# Reshaping a nanobody against rat CCL20

The starting design is a 121-residue nanobody set against rat C-C motif chemokine 20 (CCL20), a small protein that attracts immune cells. Every structure and every change in binding described here is computed rather than measured.

Target sequence: SNFDCCLTYTKNVYHHARNFVGFTTQMADEACDINAIIFHLKSKRSVCADPKQIWVKRILHLLSLRTKKM

Starting nanobody: QVQLQESGGGLVQPGGSLRLSCAASGFTVRDYRMSWVRQAPGEGREWVSFIRWDGSRTYYADSVKGRFTIARDNVKNTLYLLMDSLKSDDTAVYYCAKDETDDDGFLRTYWGQGTQVTVSS

Predicted starting complex, target first:
């Protein structure tokens, strides 16, 4: 969303995509200071993740497989 | 406890000016990204402006560029929105917002109660 900006990244590492329903990409620009992947959870919370982290790339891949199987 | 209290709204004629204030408590405004957001009747919330925690960067929605100025007073712990050349489309409730990412990496936004701005002839 236009008013949601991650300021830092989670220190947690997630190994499974089962609680993630999707994601939003945040680009560093005038509105937001850093690049981030904002993962959206089934609980309706959002977690801020570093796009450079391997676990983040893996979760993005796992989420893409859900869409491909549909 | 984080609290945000907006004031300074009111009824103004087109072309008029207002200064909105947002008094903050429970945190120091200089340490956080601070934002103004507005909501017109029957519409979603629209980001108006933000100021980076170090003051180095400000952002304005295209609809308000050149007319609105975000500023802060770190001594008074207060955020301001200076609004000039007001138009009827600026009629909305204006909210002050504090964005943060908590220790676990989750997004959190704190909102004030809002102040009404009405631009009408």
């Amino acid at each position: 969303s236009n008013f949601d900006c991650c300021l830092t990244y989670t220190k947690n590492v997630y190994h499974h995509a089962r609680n993630f329903v999707g994601f939003t990409t945040q680009m560093a620009d005038e509105a937001c200071d850093i690049n981030a992947i904002i993962f959206h959870l089934k609980s309706k919370r959002s977690v801020c993740a570093d796009p450079k982290q391997i676990w983040v790339k893996r979760i993005l891949h796992l989420l893409s497989l859900r869409t491909k199987k549909m | 406890q984080v609290q945000l209290q907006e004031s300074g709204g009111g009824l103004v004629q087109p072309g008029g000016s207002l200064r909105l204030s947002c008094a903050a408590s429970g945190f120091t405004v200089r340490d956080y990204r601070m934002s103004w957001v507005r909501q017109a009747p029957g519409e979603g919330r629209e980001w108006v402006s933000f100021i980076r925690w170090d003051g180095s960067r400000t952002y304005y929605a295209d609809s308000v560029k050149g007319r609105f100025t975000i500023a802060r007073d770190n001594v008074k712990n207060t955020l301001y929105l200076l609004m000039d050349s007001l138009k009827s489309d600026d009629t909305a409730v204006y909210y002050c917002a504090k964005d943060e990412t908590d220790d676990d990496g989750f997004l959190r936004t704190y909102w004030g109660q809002g102040t009404q701005v009405t631009v009408s002839s």

Residues are numbered sequentially along each chain, not by an antibody scheme.

The nanobody's third binding loop, CDR3, lies along the target strand from R45 to C48. Binder G105 and L107 form backbone hydrogen bonds with that strand, and F106 rests against it. CDR2 covers the target's E30 to D33 loop, where binder R52 forms a salt bridge with D33. In CDR1, R33 reaches target C5 and A31, while framework residues W47 and W111 meet target F3.

Each mutant is made from, and compared with, the best design so far, called the parent sequence.

## 1. D99Q and F106W

For the mutant carrying D99Q and F106W, both in CDR3, the predicted strength of binding grows. Binder D99 only grazes the target, whereas glutamine hydrogen-bonds to target D4 and removes a negative charge near it. Tryptophan keeps the phenylalanine's contacts around target L41 and V47 and also reaches H15. Either swap could outweigh the lost salt bridge between binder D102 and target R45. Both are carried forward.

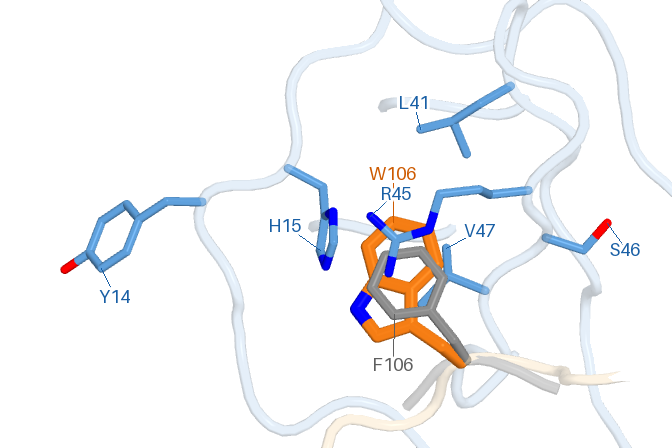
F106W beside target H15, L41, R45 and V47, with the old side chain gray, the new one orange and target residues blue. These views use one predicted model apiece and draw its polar contacts as dashes; the text counts only contacts that most of the models share.

## 2. W106N and L107R

Within CDR3, the W106N and L107R swaps greatly increase predicted affinity. Asparagine gives up most of the tryptophan's packing. Arginine, like the leucine, lies against target C6, I38 and C48, but also hydrogen-bonds to the backbone of D4 and to S46. Nearby, binder D103 engages target K11.

A long side chain with a charged tip seems suited to this greasy patch with polar edges, though the two swaps are not tested separately. Both join the parent sequence.

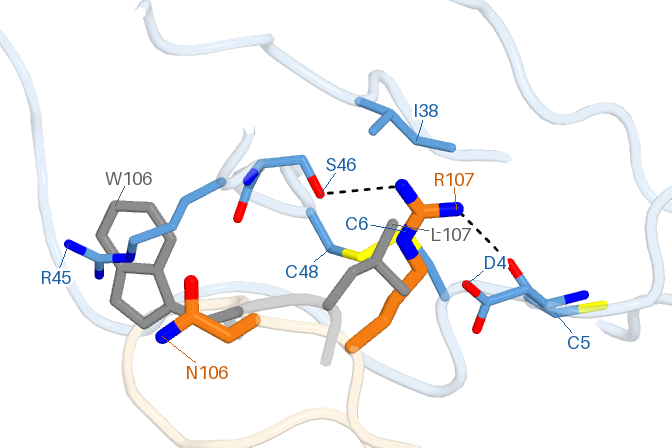
L107R and W106N among target D4, C6, I38, R45, S46 and C48.

## 3. N106F and R107L

The mutant with N106F and R107L is predicted to be affinity-lowering. These swaps restore the starting residues: phenylalanine settles against target L41, R45 and V47, and leucine covers much of the arginine's patch but loses the bond to the D4 backbone. The recovered hydrophobic contact apparently cannot replace what the polar pair offers, and the parent sequence stays.

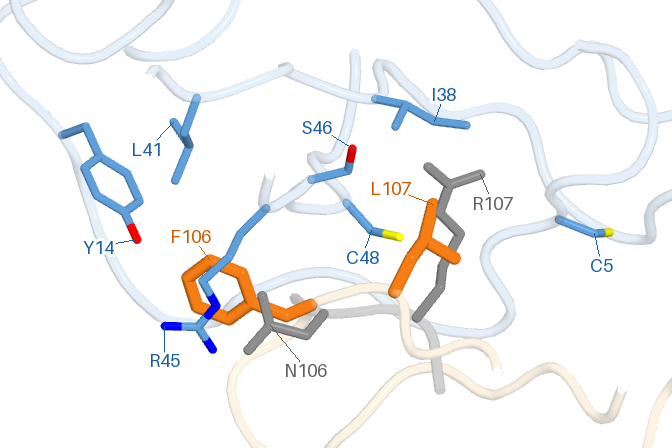
R107L and N106F with target I38, L41, R45, S46 and C48.

## 4. R57K

Judged against the parent sequence, the R57K mutant's modelled hold on the target is firmer. Arginine at this CDR2 position forms a salt bridge with target D33. Lysine keeps it, leans against target E30 and hydrogen-bonds to the backbones of D29 and E30. The charge is unchanged, so the likely advantage is how lysine's compact tip fits this acidic loop. The swap is kept.

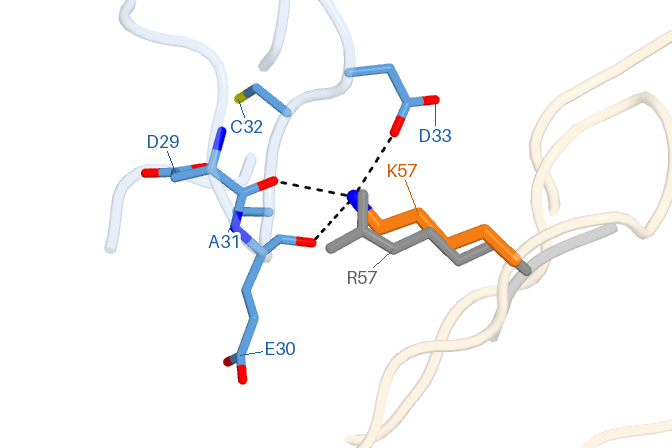
R57K beside the target loop from D29 to D33.

## 5. D103E

What D103E produces is essentially unaltered predicted binding. In CDR3, either acid forms a salt bridge and a backbone hydrogen bond with target K11. The longer glutamate loses a hydrogen bond to target T10, at no evident cost. The parent sequence keeps D103.

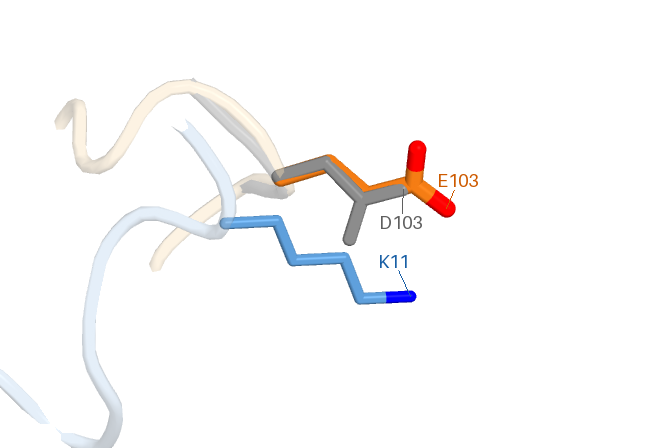
D103E next to target K11.

## 6. Y59D and G105K

With Y59D and G105K, the computed strength of binding shrinks sharply. In the parent sequence, CDR2's Y59 rests on target F3 and E30, and CDR3's G105 pairs backbones with target C48. The mutant cannot be placed reliably, so explanations are tentative: aspartate may repel E30, or lysine may crowd a spot that suits tiny glycine. Neither swap is kept.

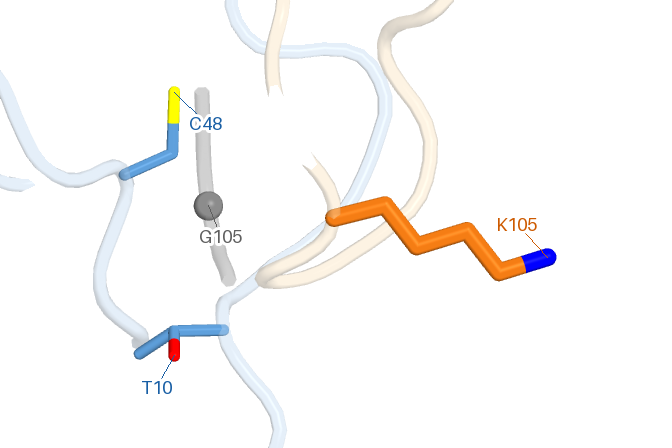
G105K near target T10 and C48, with the mutant laid onto the earlier design's pose.

## 7. F50R and R107F

Together, F50R and R107F greatly decrease the nanobody's expected affinity. The CDR2 swap puts a charge where a ring meets target F3 and A31. The CDR3 swap removes the arginine that, in the current parent sequence, forms a salt bridge with target D4. Either mismatch could matter, but no dependable bound structure emerges to show which. Both swaps are dropped.

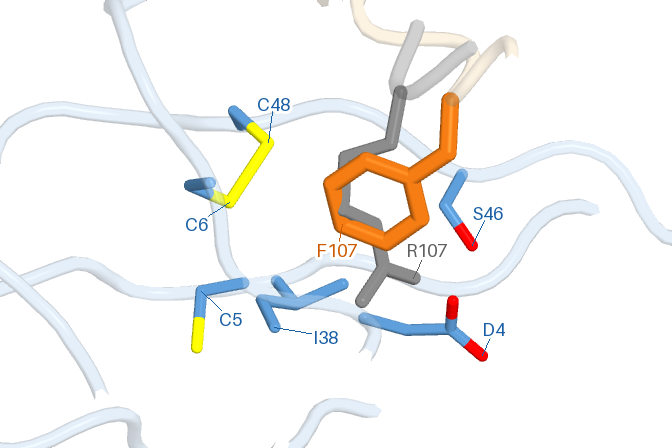
R107F with target D4, C6, I38, S46 and C48.

## 8. R52L and E100N

The pairing of R52L and E100N is predicted to be strongly affinity-lowering. In CDR2, R52 forms a salt bridge with target D33, which leucine hardly reaches. In CDR3, position 100 only brushes target L7 before and after. The lost salt bridge is the likelier cause, although R52L is not tested alone. The parent sequence stands.

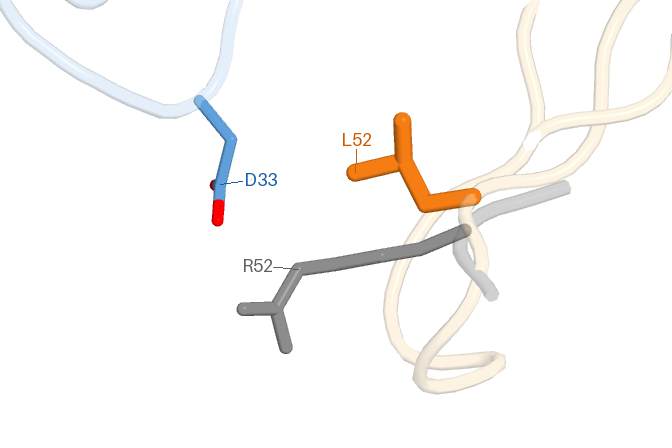
R52L opposite target D33.

## 9. K57P and R107K

Compared with the parent sequence, the mutant with K57P and R107K has a looser predicted hold. Proline makes no lasting contact with the acidic target loop that binder K57 grips. Lysine at 107 preserves the salt bridge and backbone bond to target D4, but loses the contact with I38 and the hydrogen bond to S46. Both swaps may contribute, and neither is kept.

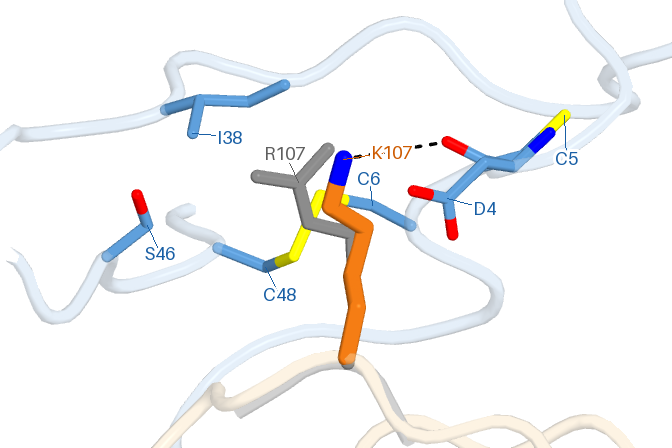
R107K among target D4, C6, I38, S46 and C48.

## 10. G105Q and R107Y

What G105Q and R107Y produce is far weaker predicted binding, with no trustworthy placement on the target. Glutamine adds bulk where CDR3 pairs with the backbone of target C48, and tyrosine cannot supply arginine's charge to target D4. These are inferences from the parent structure alone. The mutant is set aside.

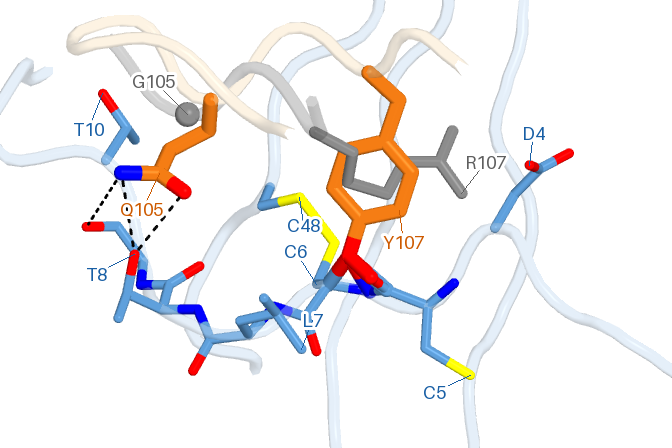
R107Y and G105Q beside target D4 through T10 and C48.

## 11. T101I

For the T101I mutant, the modelled strength of binding falls steeply. This CDR3 threonine hydrogen-bonds to the backbone of target L7 while touching T8 and C48. Isoleucine keeps the packing and adds target Y9, but has no hydroxyl for the bond. Binder D103 also loses contacts with target T10 and K11.

New salt bridges from binder D102 and D104 to target R45 do not compensate, suggesting that threonine helps position the whole loop. T101 stays.

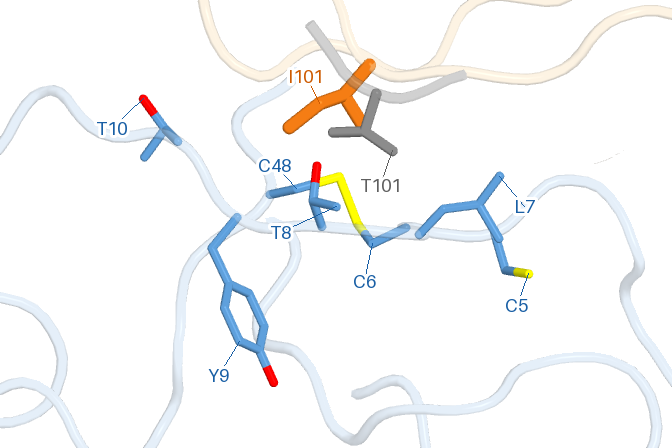
T101I against target L7, T8, Y9 and C48.

## 12. E100L

Within CDR3, the E100L swap does not appreciably alter predicted affinity. Glutamate and leucine both merely skim target L7, which probably explains why trading a charge for a hydrophobic group matters so little. The parent sequence retains E100.

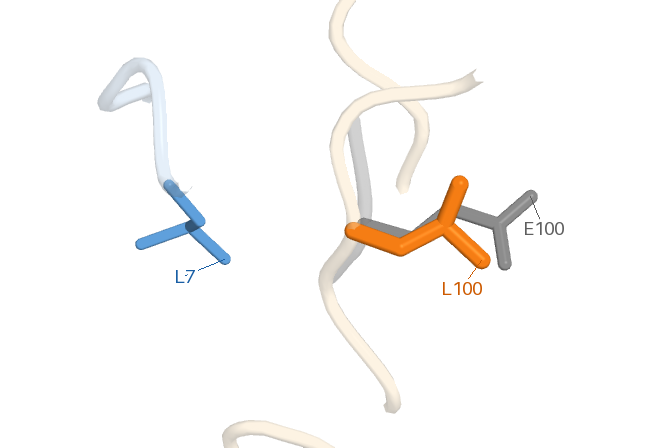
E100L near target L7.

## 13. R33N and R107K

The combination of R33N and R107K is computed to be severely affinity-lowering. In CDR1, R33 hydrogen-bonds to the backbones of target F3 and A31, a span that asparagine is probably too short to cover. Lysine at binder position 107 retains the charge but lacks arginine's broad hydrogen-bonding tip. The bound arrangement is too uncertain to show what survives, and both swaps are discarded.

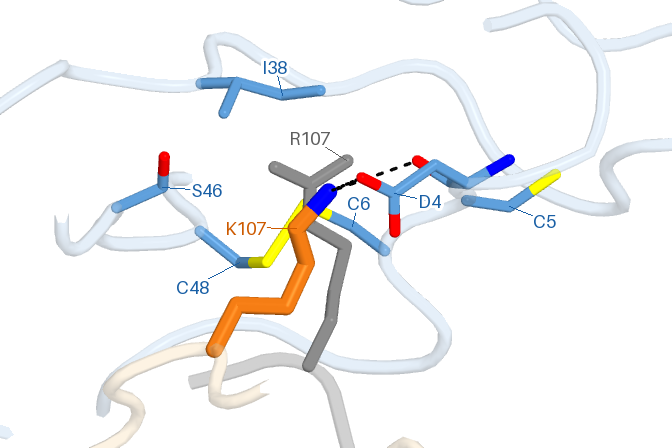
R107K with target D4, C5, C6, I38, S46 and C48.

## 14. T101Y and D104Y

Set against the parent sequence, the mutant with T101Y and D104Y has a much looser expected hold. Large rings replace the threonine that bonds to target L7 and the aspartate that bonds to target T10 and N12. They may not fit this closely held stretch of CDR3, though there is no reliable complex to confirm it. Neither goes forward.

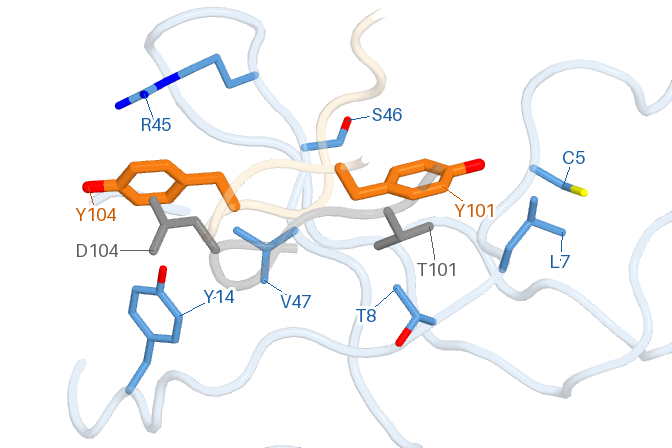
T101Y and D104Y with target L7, T8, Y14, R45 and V47.

## 15. F50H

The F50H swap produces weaker predicted binding. Histidine at this CDR2 position still meets target A31 but loses F3, which gains contacts with binder S35 and V37. Binder K57 also loses its hydrogen bonds and salt bridge to the acidic loop. The smaller, more polar ring appears to be a poorer seat for target F3, so F50 remains.

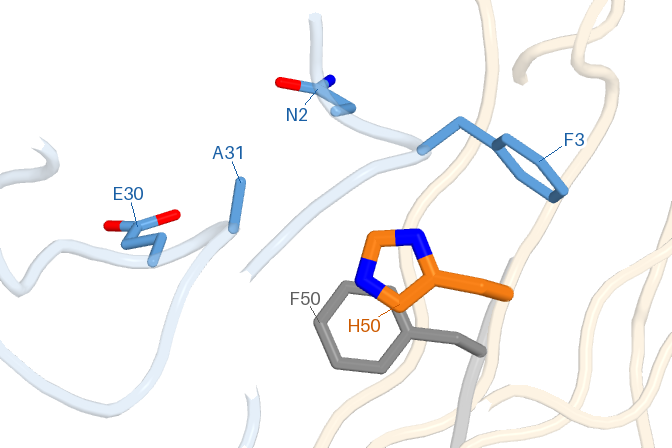
F50H with target N2, F3, E30 and A31.

## 16. R33Y

For the R33Y mutant, the predicted strength of binding drops greatly. Tyrosine in CDR1 still lies against target L7 and adds a hydrogen bond to target D33, but arginine's bonds to the F3 and A31 backbones disappear. Binder D104 also lets go of target N12. Bridging the target's N-terminal segment and acidic loop seems worth more than the new bond. The swap is rejected.

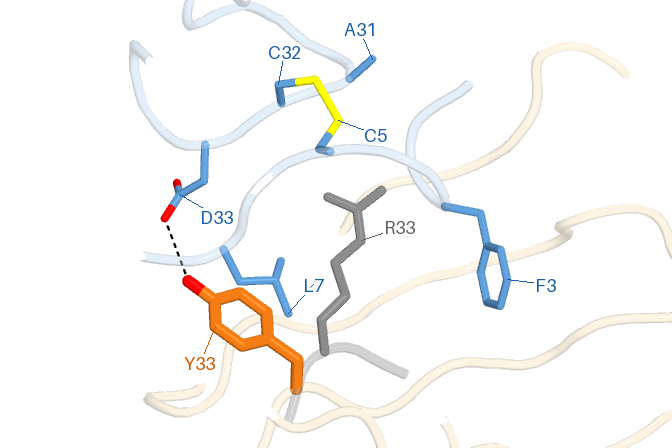
Binder R33Y among target F3, L7, A31 and D33.

## 17. N106Q

In CDR3, the N106Q swap leaves computed affinity about the same. Asparagine sits at the fringe of target R45 and S46, while the longer glutamine hydrogen-bonds to R45. The bond brings no clear benefit, perhaps because it only replaces bonds to water. The parent sequence keeps N106.

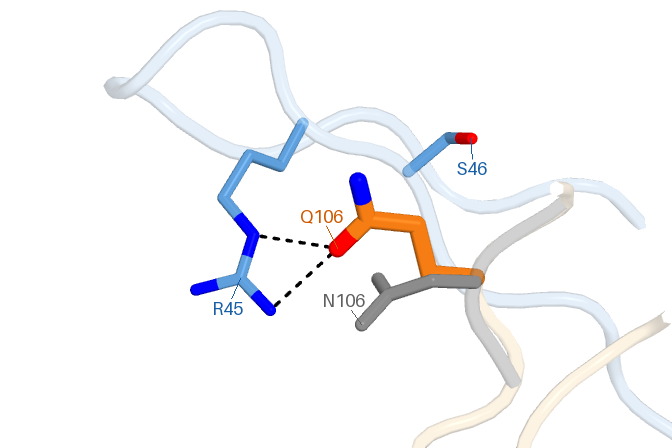
N106Q beside target R45 and S46.

## 18. T109D

Mutant T109D is predicted to be strongly affinity-lowering. This CDR3 threonine has little contact with target D4, but aspartate puts a negative charge close to that acid. Repulsion is the likely explanation, and the bond from binder D104 to target N12 is lost too. Even a position that does little can be sensitive to charge. T109 stays.

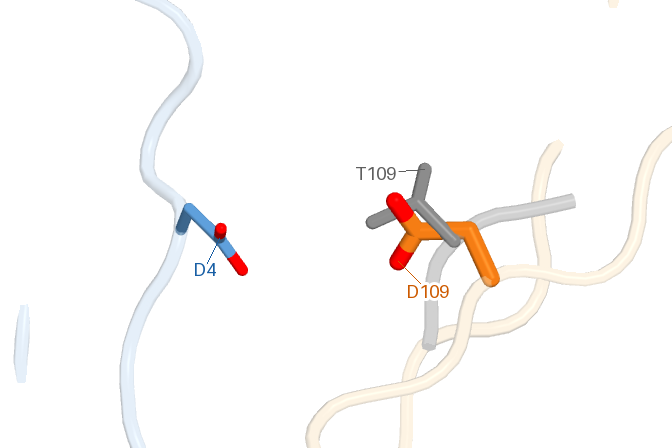
T109D next to target D4.

## 19. Q99F

Judged against the parent sequence, the Q99F mutant's modelled hold is far looser. Glutamine in CDR3 hydrogen-bonds to the backbone of target F3, whereas phenylalanine offers that residue only nonpolar contact. Binder K57 also loses its bonds to target D29, E30 and D33, hinting that the ring disturbs the fit more widely. The swap is not kept.

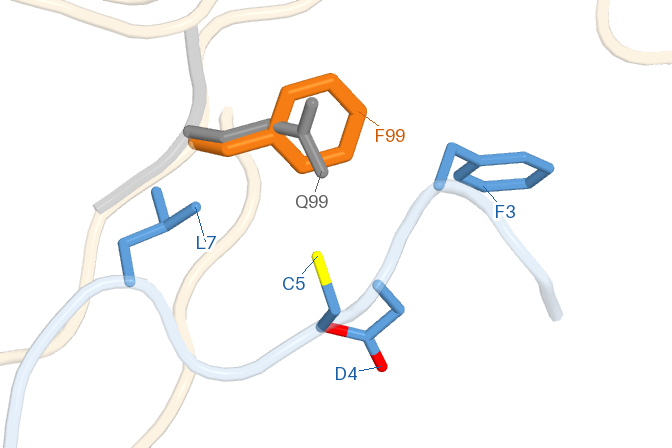
Q99F with target F3, D4, C5 and L7.

## The resulting design

The best design overall is mutant 4, which differs from the start by R57K, D99Q, F106N and L107R. It is predicted to bind far better than the starting nanobody, and its interface is modelled with confidence.

Final sequence: QVQLQESGGGLVQPGGSLRLSCAASGFTVRDYRMSWVRQAPGEGREWVSFIRWDGSKTYYADSVKGRFTIARDNVKNTLYLLMDSLKSDDTAVYYCAKQETDDDGNRRTYWGQGTQVTVSS

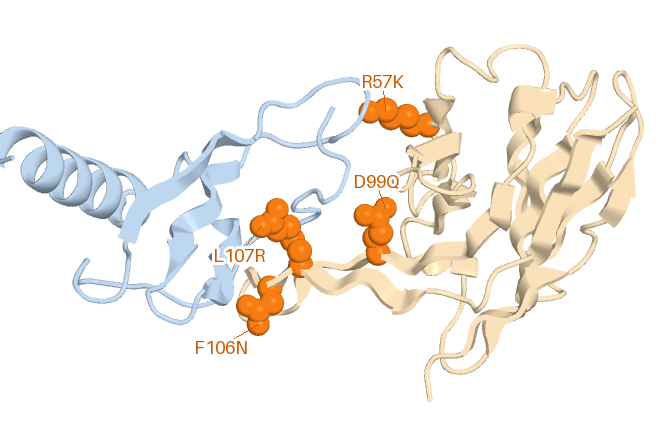
The whole final complex, with the target pale blue, the binder pale orange and side chains that differ from the start as orange spheres.

## What CCL20 wants from a binder

The predictions favor positive side chains facing the target's acids. Binder R52 and K57 meet target D33, with lysine preferred over arginine at 57. Binder R107 pairs with target D4 while lying across C6, I38 and C48. Every mutant that replaces R107 fares worse, although each also carries another swap.

They also favor side chains that hydrogen-bond to the target's backbone: a long arginine at binder position 33, glutamine at 99 and a small threonine at 101. An aromatic or hydrophobic replacement tested alone at each is very costly. Aromatic rings suit binder positions 47, 50 and 59, around target F3, with the most direct evidence for F50.

Along CDR3, the favored design keeps an acid at 103 for target K11, aspartate at 104 near target N12, and glycine at 105 against target C48, though the last two are changed only in paired swaps. There is some freedom too, since E100L, D103E and N106Q make little predicted difference.

The predictions argue against placing an acid beside target D4, stripping positive charge from around target D33, crowding the close backbone pairing of CDR3, or trading a hydrogen bond to the target's backbone for extra hydrophobic bulk.